The target is a MADF domain-containing protein from Obtectomera.

Target sequence: MSISWSNEETFKFIDLYQSEPAIWDPNNALHKDKNKVNDAWNRIADSLQIPVSELKKKETLMSAFRMHLKKTRFDPIWYGRRRNL

Starting minibinder sequence: SLFDLILQYILEIIEDAEEILDPEVMKNFAELFFKADDDYEKLEEALKELIEYLKEQVEEFKKAGDKEKAKEAKKVLKLIEKILKIVEKEIAQ

Backbone model:
């Protein structure tokens, strides 16, 4: 965990992110439209007063751990062990 | 993905809650959430179970006179309830 946001900031980000399926839903009609995806990121950034670059870093950090486990067919208790490594 | 963001945040909350709640119980919930595996309905069920456990813990801390732990457990409860609403909104979509 290299970036520490408050619980309020994290919740607001998740809530706004949910409202912008163009960013994360491959079935969304706008998902492959780079301009529309950028517009969605800018809306989130404007609402939170946090730059898009920082939002994208947060998304990456929150996703990286689980993405790795899914690729390796996971160890379901790995999250409890992360402090060891 | 939206699921990944929600899951990671739940796991962070649970890890922090181990400071005030039974760490083995919290680890069991963490495993339950991780095993949901992109299934929002399973995630919803796990969140509801955790909410019931947290409500019991808040009352137990109040009965024991531990006002600080009751306050902290209630903060965790409120966070999990907010996450449940996000999950239920996604299921309704």
């Amino acid at each position: 965990m290299s970036i520490s946001w408050s619980n309020e900031e994290t919740f607001k980000f998740i809530d706004l992110y949910q409202s912008e399926p163009a960013i994360w839903d491959p079935n969304n009609a706008l998902h492959k439209d780079k301009n529309k995806v950028n517009d969605a990121w800018n809306r989130i950034a404007d609402s939170l007063q946090i730059p898009v670059s920082e939002l994208k870093k947060k998304e990456t950090l929150m996703s990286a751990f689980r993405m790795h486990l899914k690729k390796t067919r996971f160890d379901p208790i790995w999250y409890g062990r992360r402090r060891n490594l | 993905s939206l699921f990944d963001l929600i899951l990671q945040y739940i796991l962070e909350i649970i890890e922090d809650a181990e400071e005030i709640l039974d760490p083995e119980v919290m680890k069991n919930f963490a495993e339950l959430f991780f095993k949901a595996d992109d299934d929002y309905e399973k995630l919803e069920e796990a969140l509801k179970e955790l909410i019931e456990y947290l409500k019991e813990q808040v009352e137990e801390f109040k009965k024991a006179g531990d006002k600080e732990k009751a306050k902290e457990a209630k903060k965790v409860l409120k966070l999990i309830e907010k996450i449940l609403k996000i999950v239920e909104k996604e299921i309704a979509q």

All structures and binding effects described here are computed predictions, and none has been measured.

The first mutant combines Q8F and E90Q, and its predicted interface is far better than that of the starting design. In binder helix 1, Gln8 rests against target Met62, whereas the phenyl ring reaches both Met62 and Phe65, a natural match of nonpolar surfaces. In helix 4, Glu90 only grazes the target, but Gln90 hydrogen-bonds to target Gln18. Either change could account for the gain, and the double mutant becomes the incumbent.

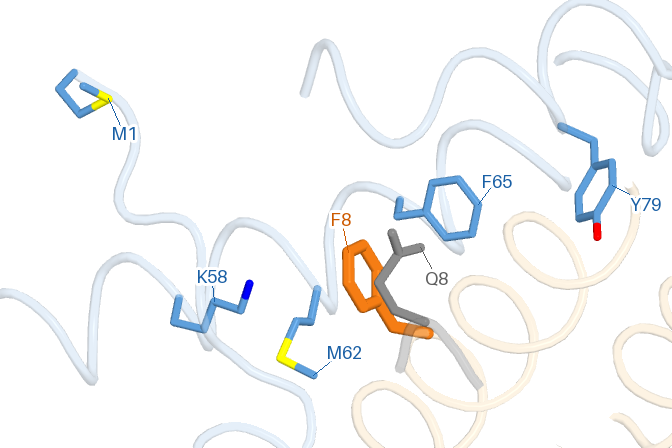
Q8F near target Met62 and Phe65, with the old side chain gray, the new one orange and target residues blue. These views use one predicted model apiece and draw its polar contacts as dashes; the text goes by what most predictions agree on, which may be fewer bonds.

With Y9F added, the binder is predicted to bind more strongly. Tyr9 lies against target Thr10, Phe11 and Ile14 and hydrogen-bonds to the backbone of target Asn7. Phe9 gives up that bond but packs against all four residues, while binder Leu5 gains contact with target Ile14. The hydroxyl thus seems dispensable, perhaps because its bond does not repay the cost of shedding water. Y9F is retained.

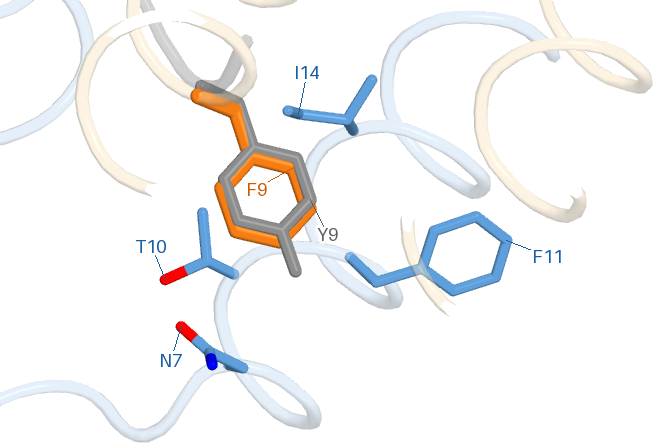
Y9F beside target Asn7, Thr10, Phe11 and Ile14.

The mutant carrying I14Y and D38Q seems, in the model, to bind far less strongly than the incumbent. Binder position 14 has little contact in either form. Asp38, in a binder loop, forms a salt bridge with target Arg66 that neutral glutamine cannot keep. Binder Phe3, Leu5 and Ala30 also lose contacts. The missing charge is a plausible cause, although the bulky tyrosine may contribute, and both substitutions are discarded.

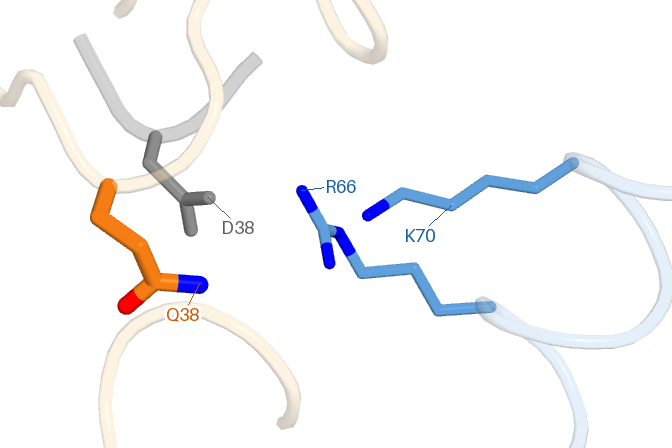
D38Q near target Arg66 and Lys70.

The predicted effect of F9L together with K89R is stronger binding. Leu9 covers the same target residues as the ring it replaces. In helix 4, Lys89 merely leans on target Gln18, whereas arginine, with its several hydrogen-bond donors, also bonds to Gln18 and forms a salt bridge with target Asp15. Binder Ile13 and Asp16 newly engage target Asn7, and binder Leu79 meets target Phe11. The credit cannot be divided, and both substitutions pass into the incumbent.

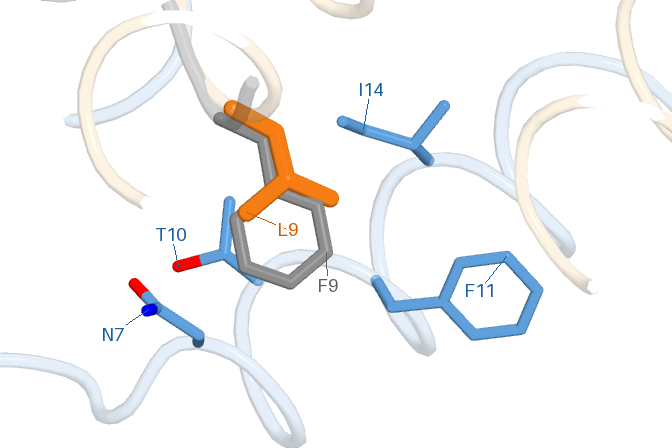
F9L among target Asn7, Thr10, Phe11 and Ile14.

Put simply, I86Y with R89Y is expected to make the binder hold the target far less tightly. Binder Ile86 packs against target Phe11, Ile14, Asp15 and Gln18. Tyr86 gains a hydrogen bond to Asp15 but leaves Ile14 and Gln18. Tyr89 loses both polar bonds of the arginine, and binder Gln90 also lets go of target Gln18. Two rigid rings apparently suit this partly charged surface poorly, and the incumbent stands.

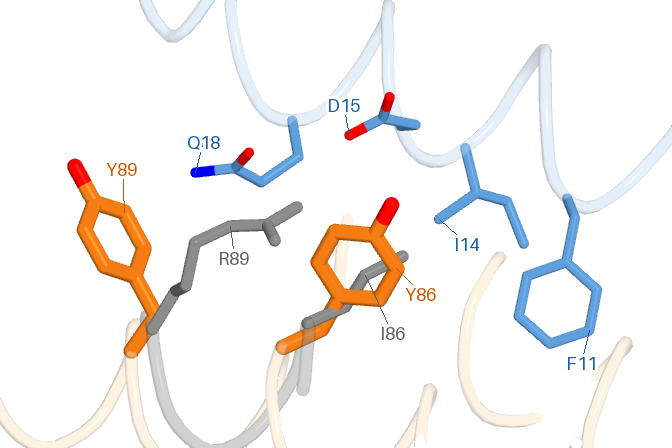
I86Y and R89Y facing target Phe11, Ile14, Asp15 and Gln18.

The modelled interface with L5M is likely about as good as the incumbent's. Leucine and methionine at this helix 1 position both pack against target Phe13, Ile14, Tyr17 and Met62, suggesting that the greasy patch accepts either similarly sized side chain. A new backbone hydrogen bond from binder Ser1 to target Ser63 brings no evident benefit, and Leu5 stays.

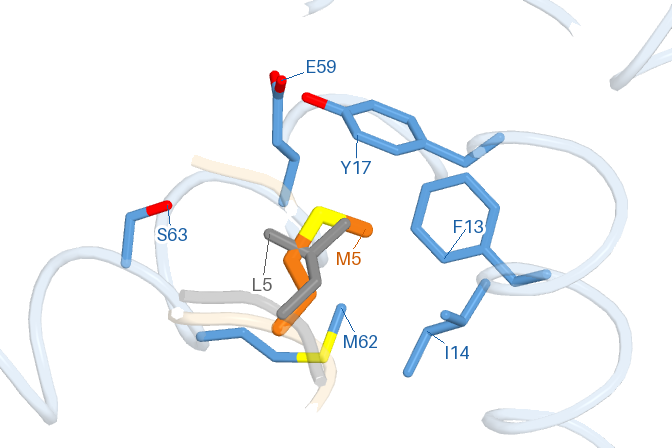
L5M against target Phe13, Ile14, Tyr17 and Met62.

If the binder carries M26E, it is predicted to bind about as strongly as before. Met26, in helix 2, has no stable contact with the target, and glutamate only brushes target Tyr79. The added charge presumably lies too far out to matter, and it is not adopted.

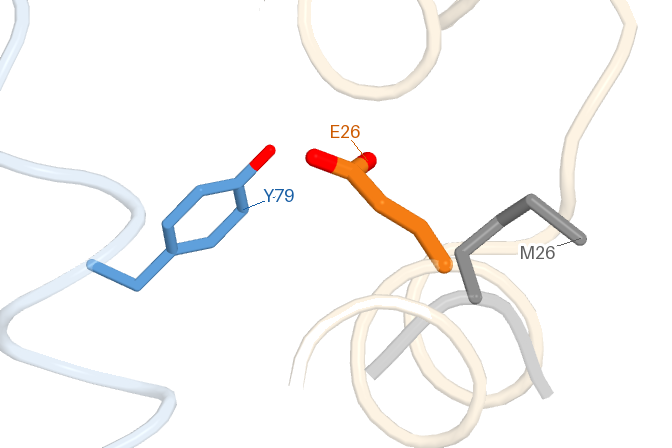
M26E near target Tyr79.

The L2F mutant appears to have a far lower predicted affinity than the incumbent. At the start of helix 1, Leu2 fits against target Tyr17, Gln18 and Trp24. Phenylalanine leaves Trp24 and meets target Ile14 instead. Farther along, binder Ile6 and Ile13 gain contacts, but Leu9, Ile13 and Asp16 all lose target Asn7. The larger ring may therefore disturb the seating of the whole helix. Leu2 is kept.

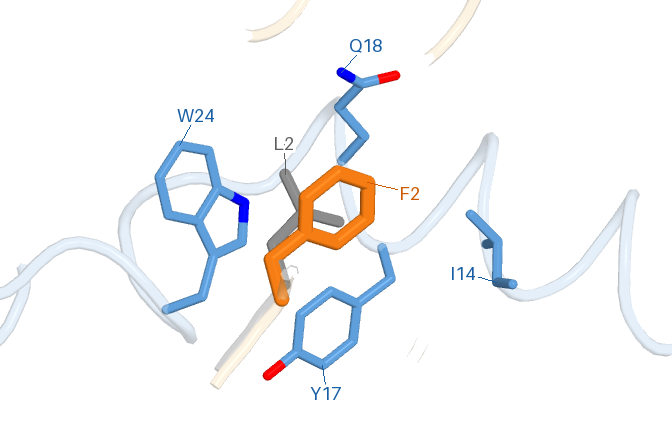
L2F with target Ile14, Tyr17, Gln18 and Trp24.

The expected effect of E12Q and I86M is that binding strengthens. Glu12, in helix 1, scarcely reaches the target, whereas the glutamine amide hydrogen-bonds to target Asn7. Flexible Met86 preserves the packing on target Phe11, Ile14 and Asp15 and the backbone hydrogen bond to target Gln18. Packing on Gln18 diminishes, and binder Gln90 loses its bond there, so the contacts explain the gain only in part. This pair is carried forward as the new incumbent.

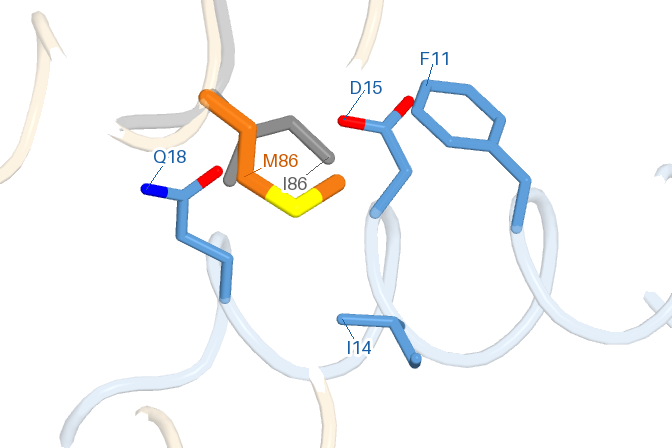
I86M beside target Phe11, Ile14, Asp15 and Gln18.

In short, D16L leaves the modelled binder far less tightly attached. Binder Asp16 hydrogen-bonds to target Asn7, which leucine can only lean against. The binder shifts on the target, with Leu9 losing target Asn7 and Thr10 and Gln12 losing its hydrogen bond. The aspartate probably helps to fix this end of helix 1, and it remains in place.

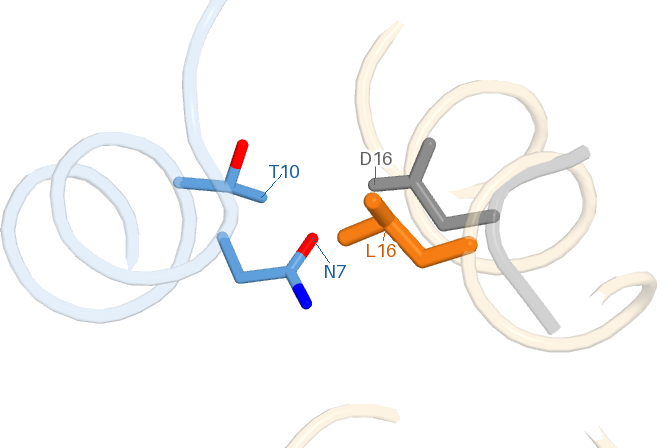
D16L near target Asn7 and Thr10, with the old binder superimposed on the new pose.

For K35V, the computed interface is roughly equal to the incumbent's. Neither lysine nor valine at this helix 2 position makes lasting contact with the target, which probably explains the indifference. The substitution is set aside.

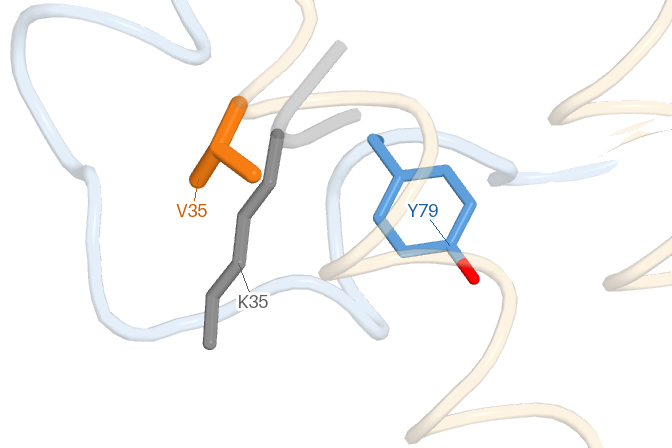
K35V shown with target Tyr79.

Given L2V and L79K, the binder is expected to bind less strongly. The smaller Val2 still touches target Tyr17, Gln18 and Trp24. In helix 4, Leu79 packs against target Asn7 and Phe11, but lysine keeps only Phe11, and binder Gln90 regains contact with target Gln18. Looser filling at position 2 or a charge beside the aromatic ring could be responsible. Both leucines stay.

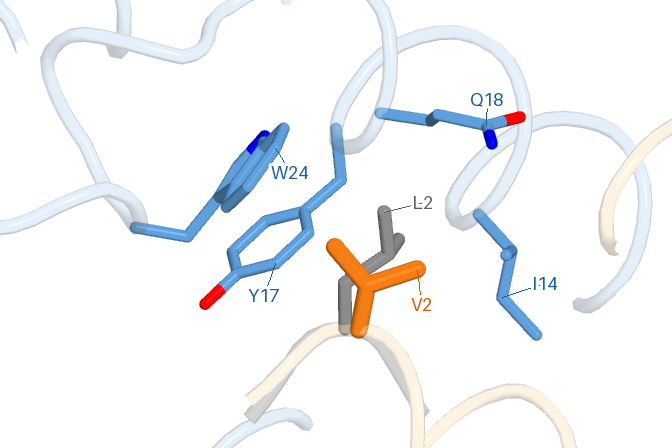
L2V with target Tyr17, Gln18 and Trp24.

It seems from the prediction that the mutant with L5K and L7P binds far less strongly than the incumbent. Binder Leu5 normally nestles against target Ile14, Tyr17, Glu59 and Met62, and Leu7 against target Arg66. The mutant cannot be placed reliably on the target, so its contacts are unknown. Lysine would bring charge into a largely nonpolar site, and proline would interrupt the backbone hydrogen bonds of helix 1. Either could be damaging, and neither is kept.

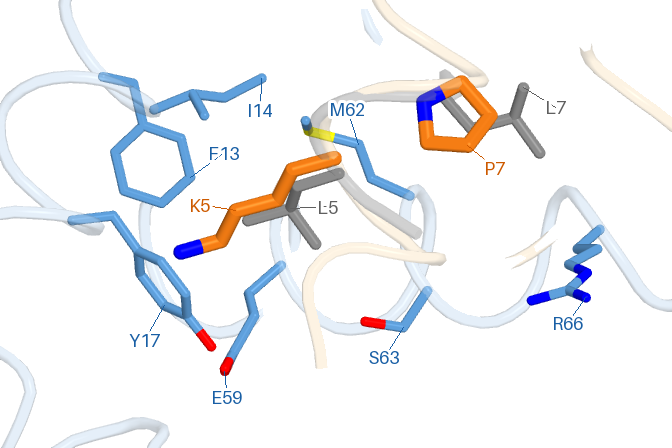
L5K and L7P superimposed on the earlier design's pose, near target Tyr17, Met62 and Arg66.

The predicted consequence of I6V and F8R is weaker binding. Binder position 6 only skims target Ile14 with either side chain. Arg8 keeps the phenylalanine's contacts with target Met62 and Phe65 and adds target Leu85, while binder Gln12 loses its bond to target Asn7. A charge among these nonpolar groups may be costly, though valine's lower helix propensity could also matter. The incumbent is unchanged.

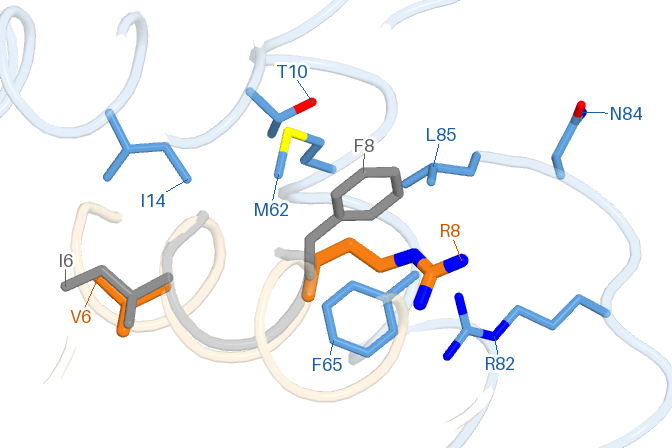
F8R and I6V near target Ile14, Met62, Phe65 and Leu85.

In simple terms, F8Y with E31D is predicted to leave the grip much as it was. Tyr8 packs against target Met62 and Phe65 just as phenylalanine does. In helix 2, the shorter Asp31 loses the contact that Glu31 makes with target Phe74, and the bond from binder Gln12 to target Asn7 again disappears. Neither interaction appears essential, but the pair offers no advantage and is dropped.

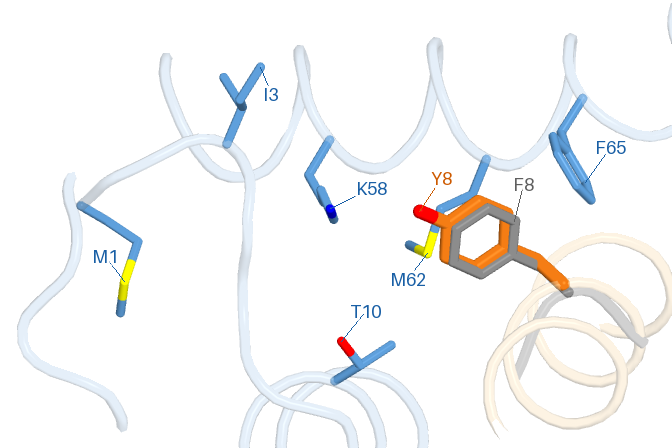
F8Y against target Met62 and Phe65.

The computed interface with F8A and E31M is probably on a par with the incumbent's. Even the methyl group of Ala8 touches target Met62 and Phe65. Met31 leaves target Phe74 and only grazes target Arg73, and binder Gln12 loses its hydrogen bond. Unless the two substitutions offset each other, position 8 does not need a ring, which cautions against crediting the earlier gain to phenylalanine alone. The incumbent is retained.

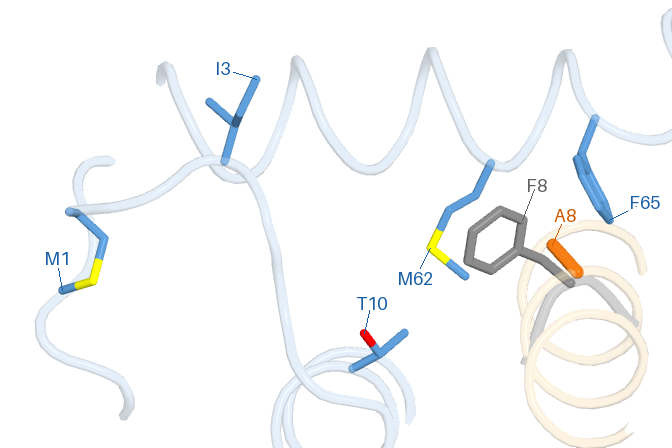
F8A facing target Met62 and Phe65.

With K75R, the binder should bind just as strongly, according to the model. This helix 4 substitution conserves the positive charge, and neither side chain engages the target steadily. Lys75 stays.

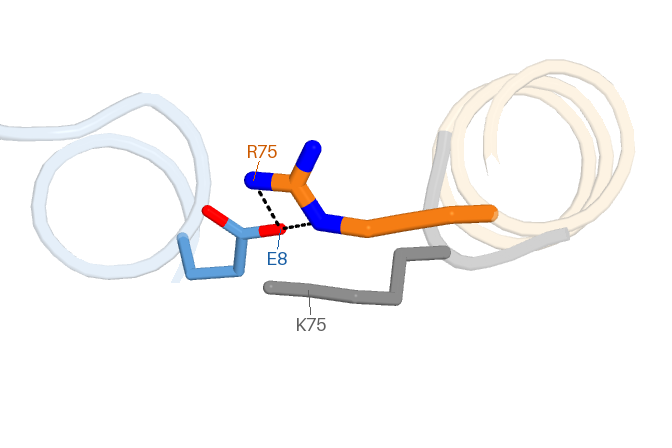
K75R shown with target Glu8.

The mutant bearing L7R and Q12I is predicted to bind less strongly than the incumbent. Binder Leu7 packs along target Arg66, whereas Arg7 sets a like charge beside it. Ile12 replaces the hydrogen bond to target Asn7 with simple packing. Binder Asp38 also loses its salt bridge to Arg66, and binder Glu31 and Phe34 lose contacts. Repulsion is an attractive explanation, since the bond to Asn7 has seemed expendable, but its effect is not isolated. Both substitutions are rejected.

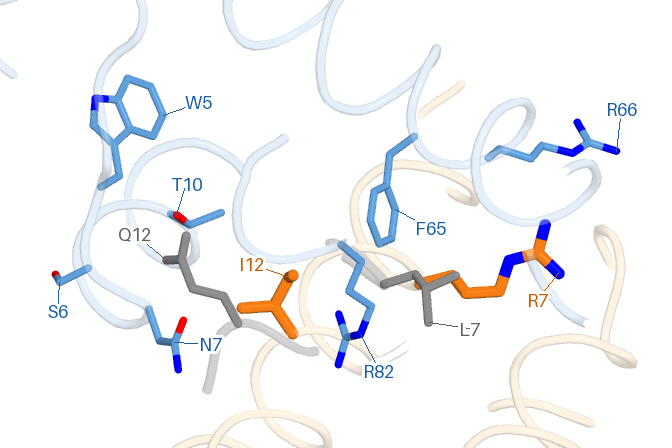
Q12I and L7R near target Asn7 and Arg66.

The expected effect of L9N is that binding becomes neither stronger nor weaker. Binder Asn9 keeps the leucine's packing on target Thr10, Phe11 and Ile14 and hydrogen-bonds to the backbone of target Asn7. The site evidently tolerates a compact polar residue, whose new bond may compensate for lost nonpolar surface. Leu9 is kept.

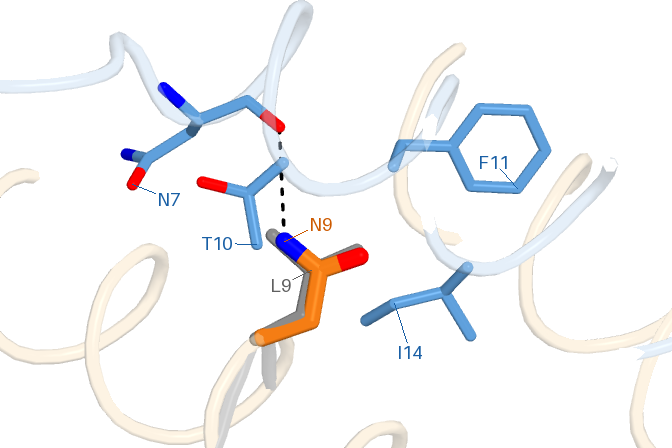
L9N among target Asn7, Thr10, Phe11 and Ile14.

The best design overall is therefore the incumbent established by E12Q and I86M. It differs from the start by Q8F, Y9L, E12Q, I86M, K89R and E90Q, has a confidently modelled interface and is predicted to bind far more strongly.

Final sequence: SLFDLILFLILQIIEDAEEILDPEVMKNFAELFFKADDDYEKLEEALKELIEYLKEQVEEFKKAGDKEKAKEAKKVLKLIEKILKMVERQIAQ

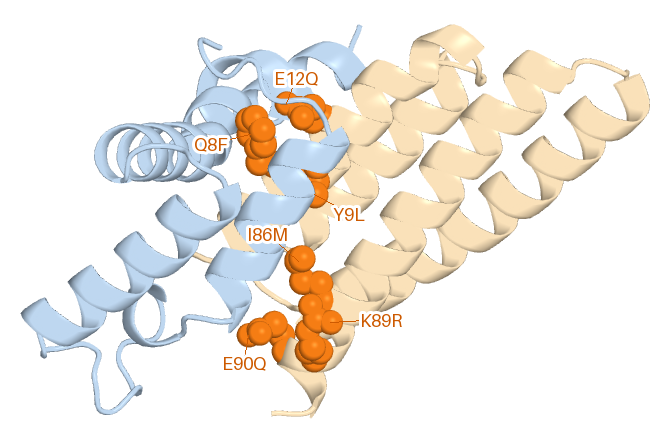
The final complex, with the target pale blue, the binder pale orange and side chains that differ from the start as orange spheres.

The predictions favor a binder whose first helix lays medium-sized nonpolar side chains on the target: leucine at position 2 against target Tyr17, Gln18 and Trp24, and leucine or methionine at position 5 against target Ile14, Tyr17 and Met62. Position 8 appears to accept an aromatic residue or alanine, and position 9 does as well with asparagine as with leucine. From helix 4, the favored arrangement places Leu79 and Met86 on target Phe11, with Arg89 reaching target Asp15 and Gln18. Target Asn7 is best met by binder Asp16, supported by Gln12, and target Arg66 by binder Leu7 and the acidic Asp37 and Asp38.

The predictions argue most clearly against phenylalanine at binder position 2 and leucine at position 16. On the less certain evidence of paired substitutions, they also disfavor positive charge at positions 5, 7, 8 and 79, proline within helix 1, tyrosines at 86 and 89, and loss of the acid at 38. The substitutions tried at positions 26, 35 and 75, which hardly meet the target, are expected to make little difference.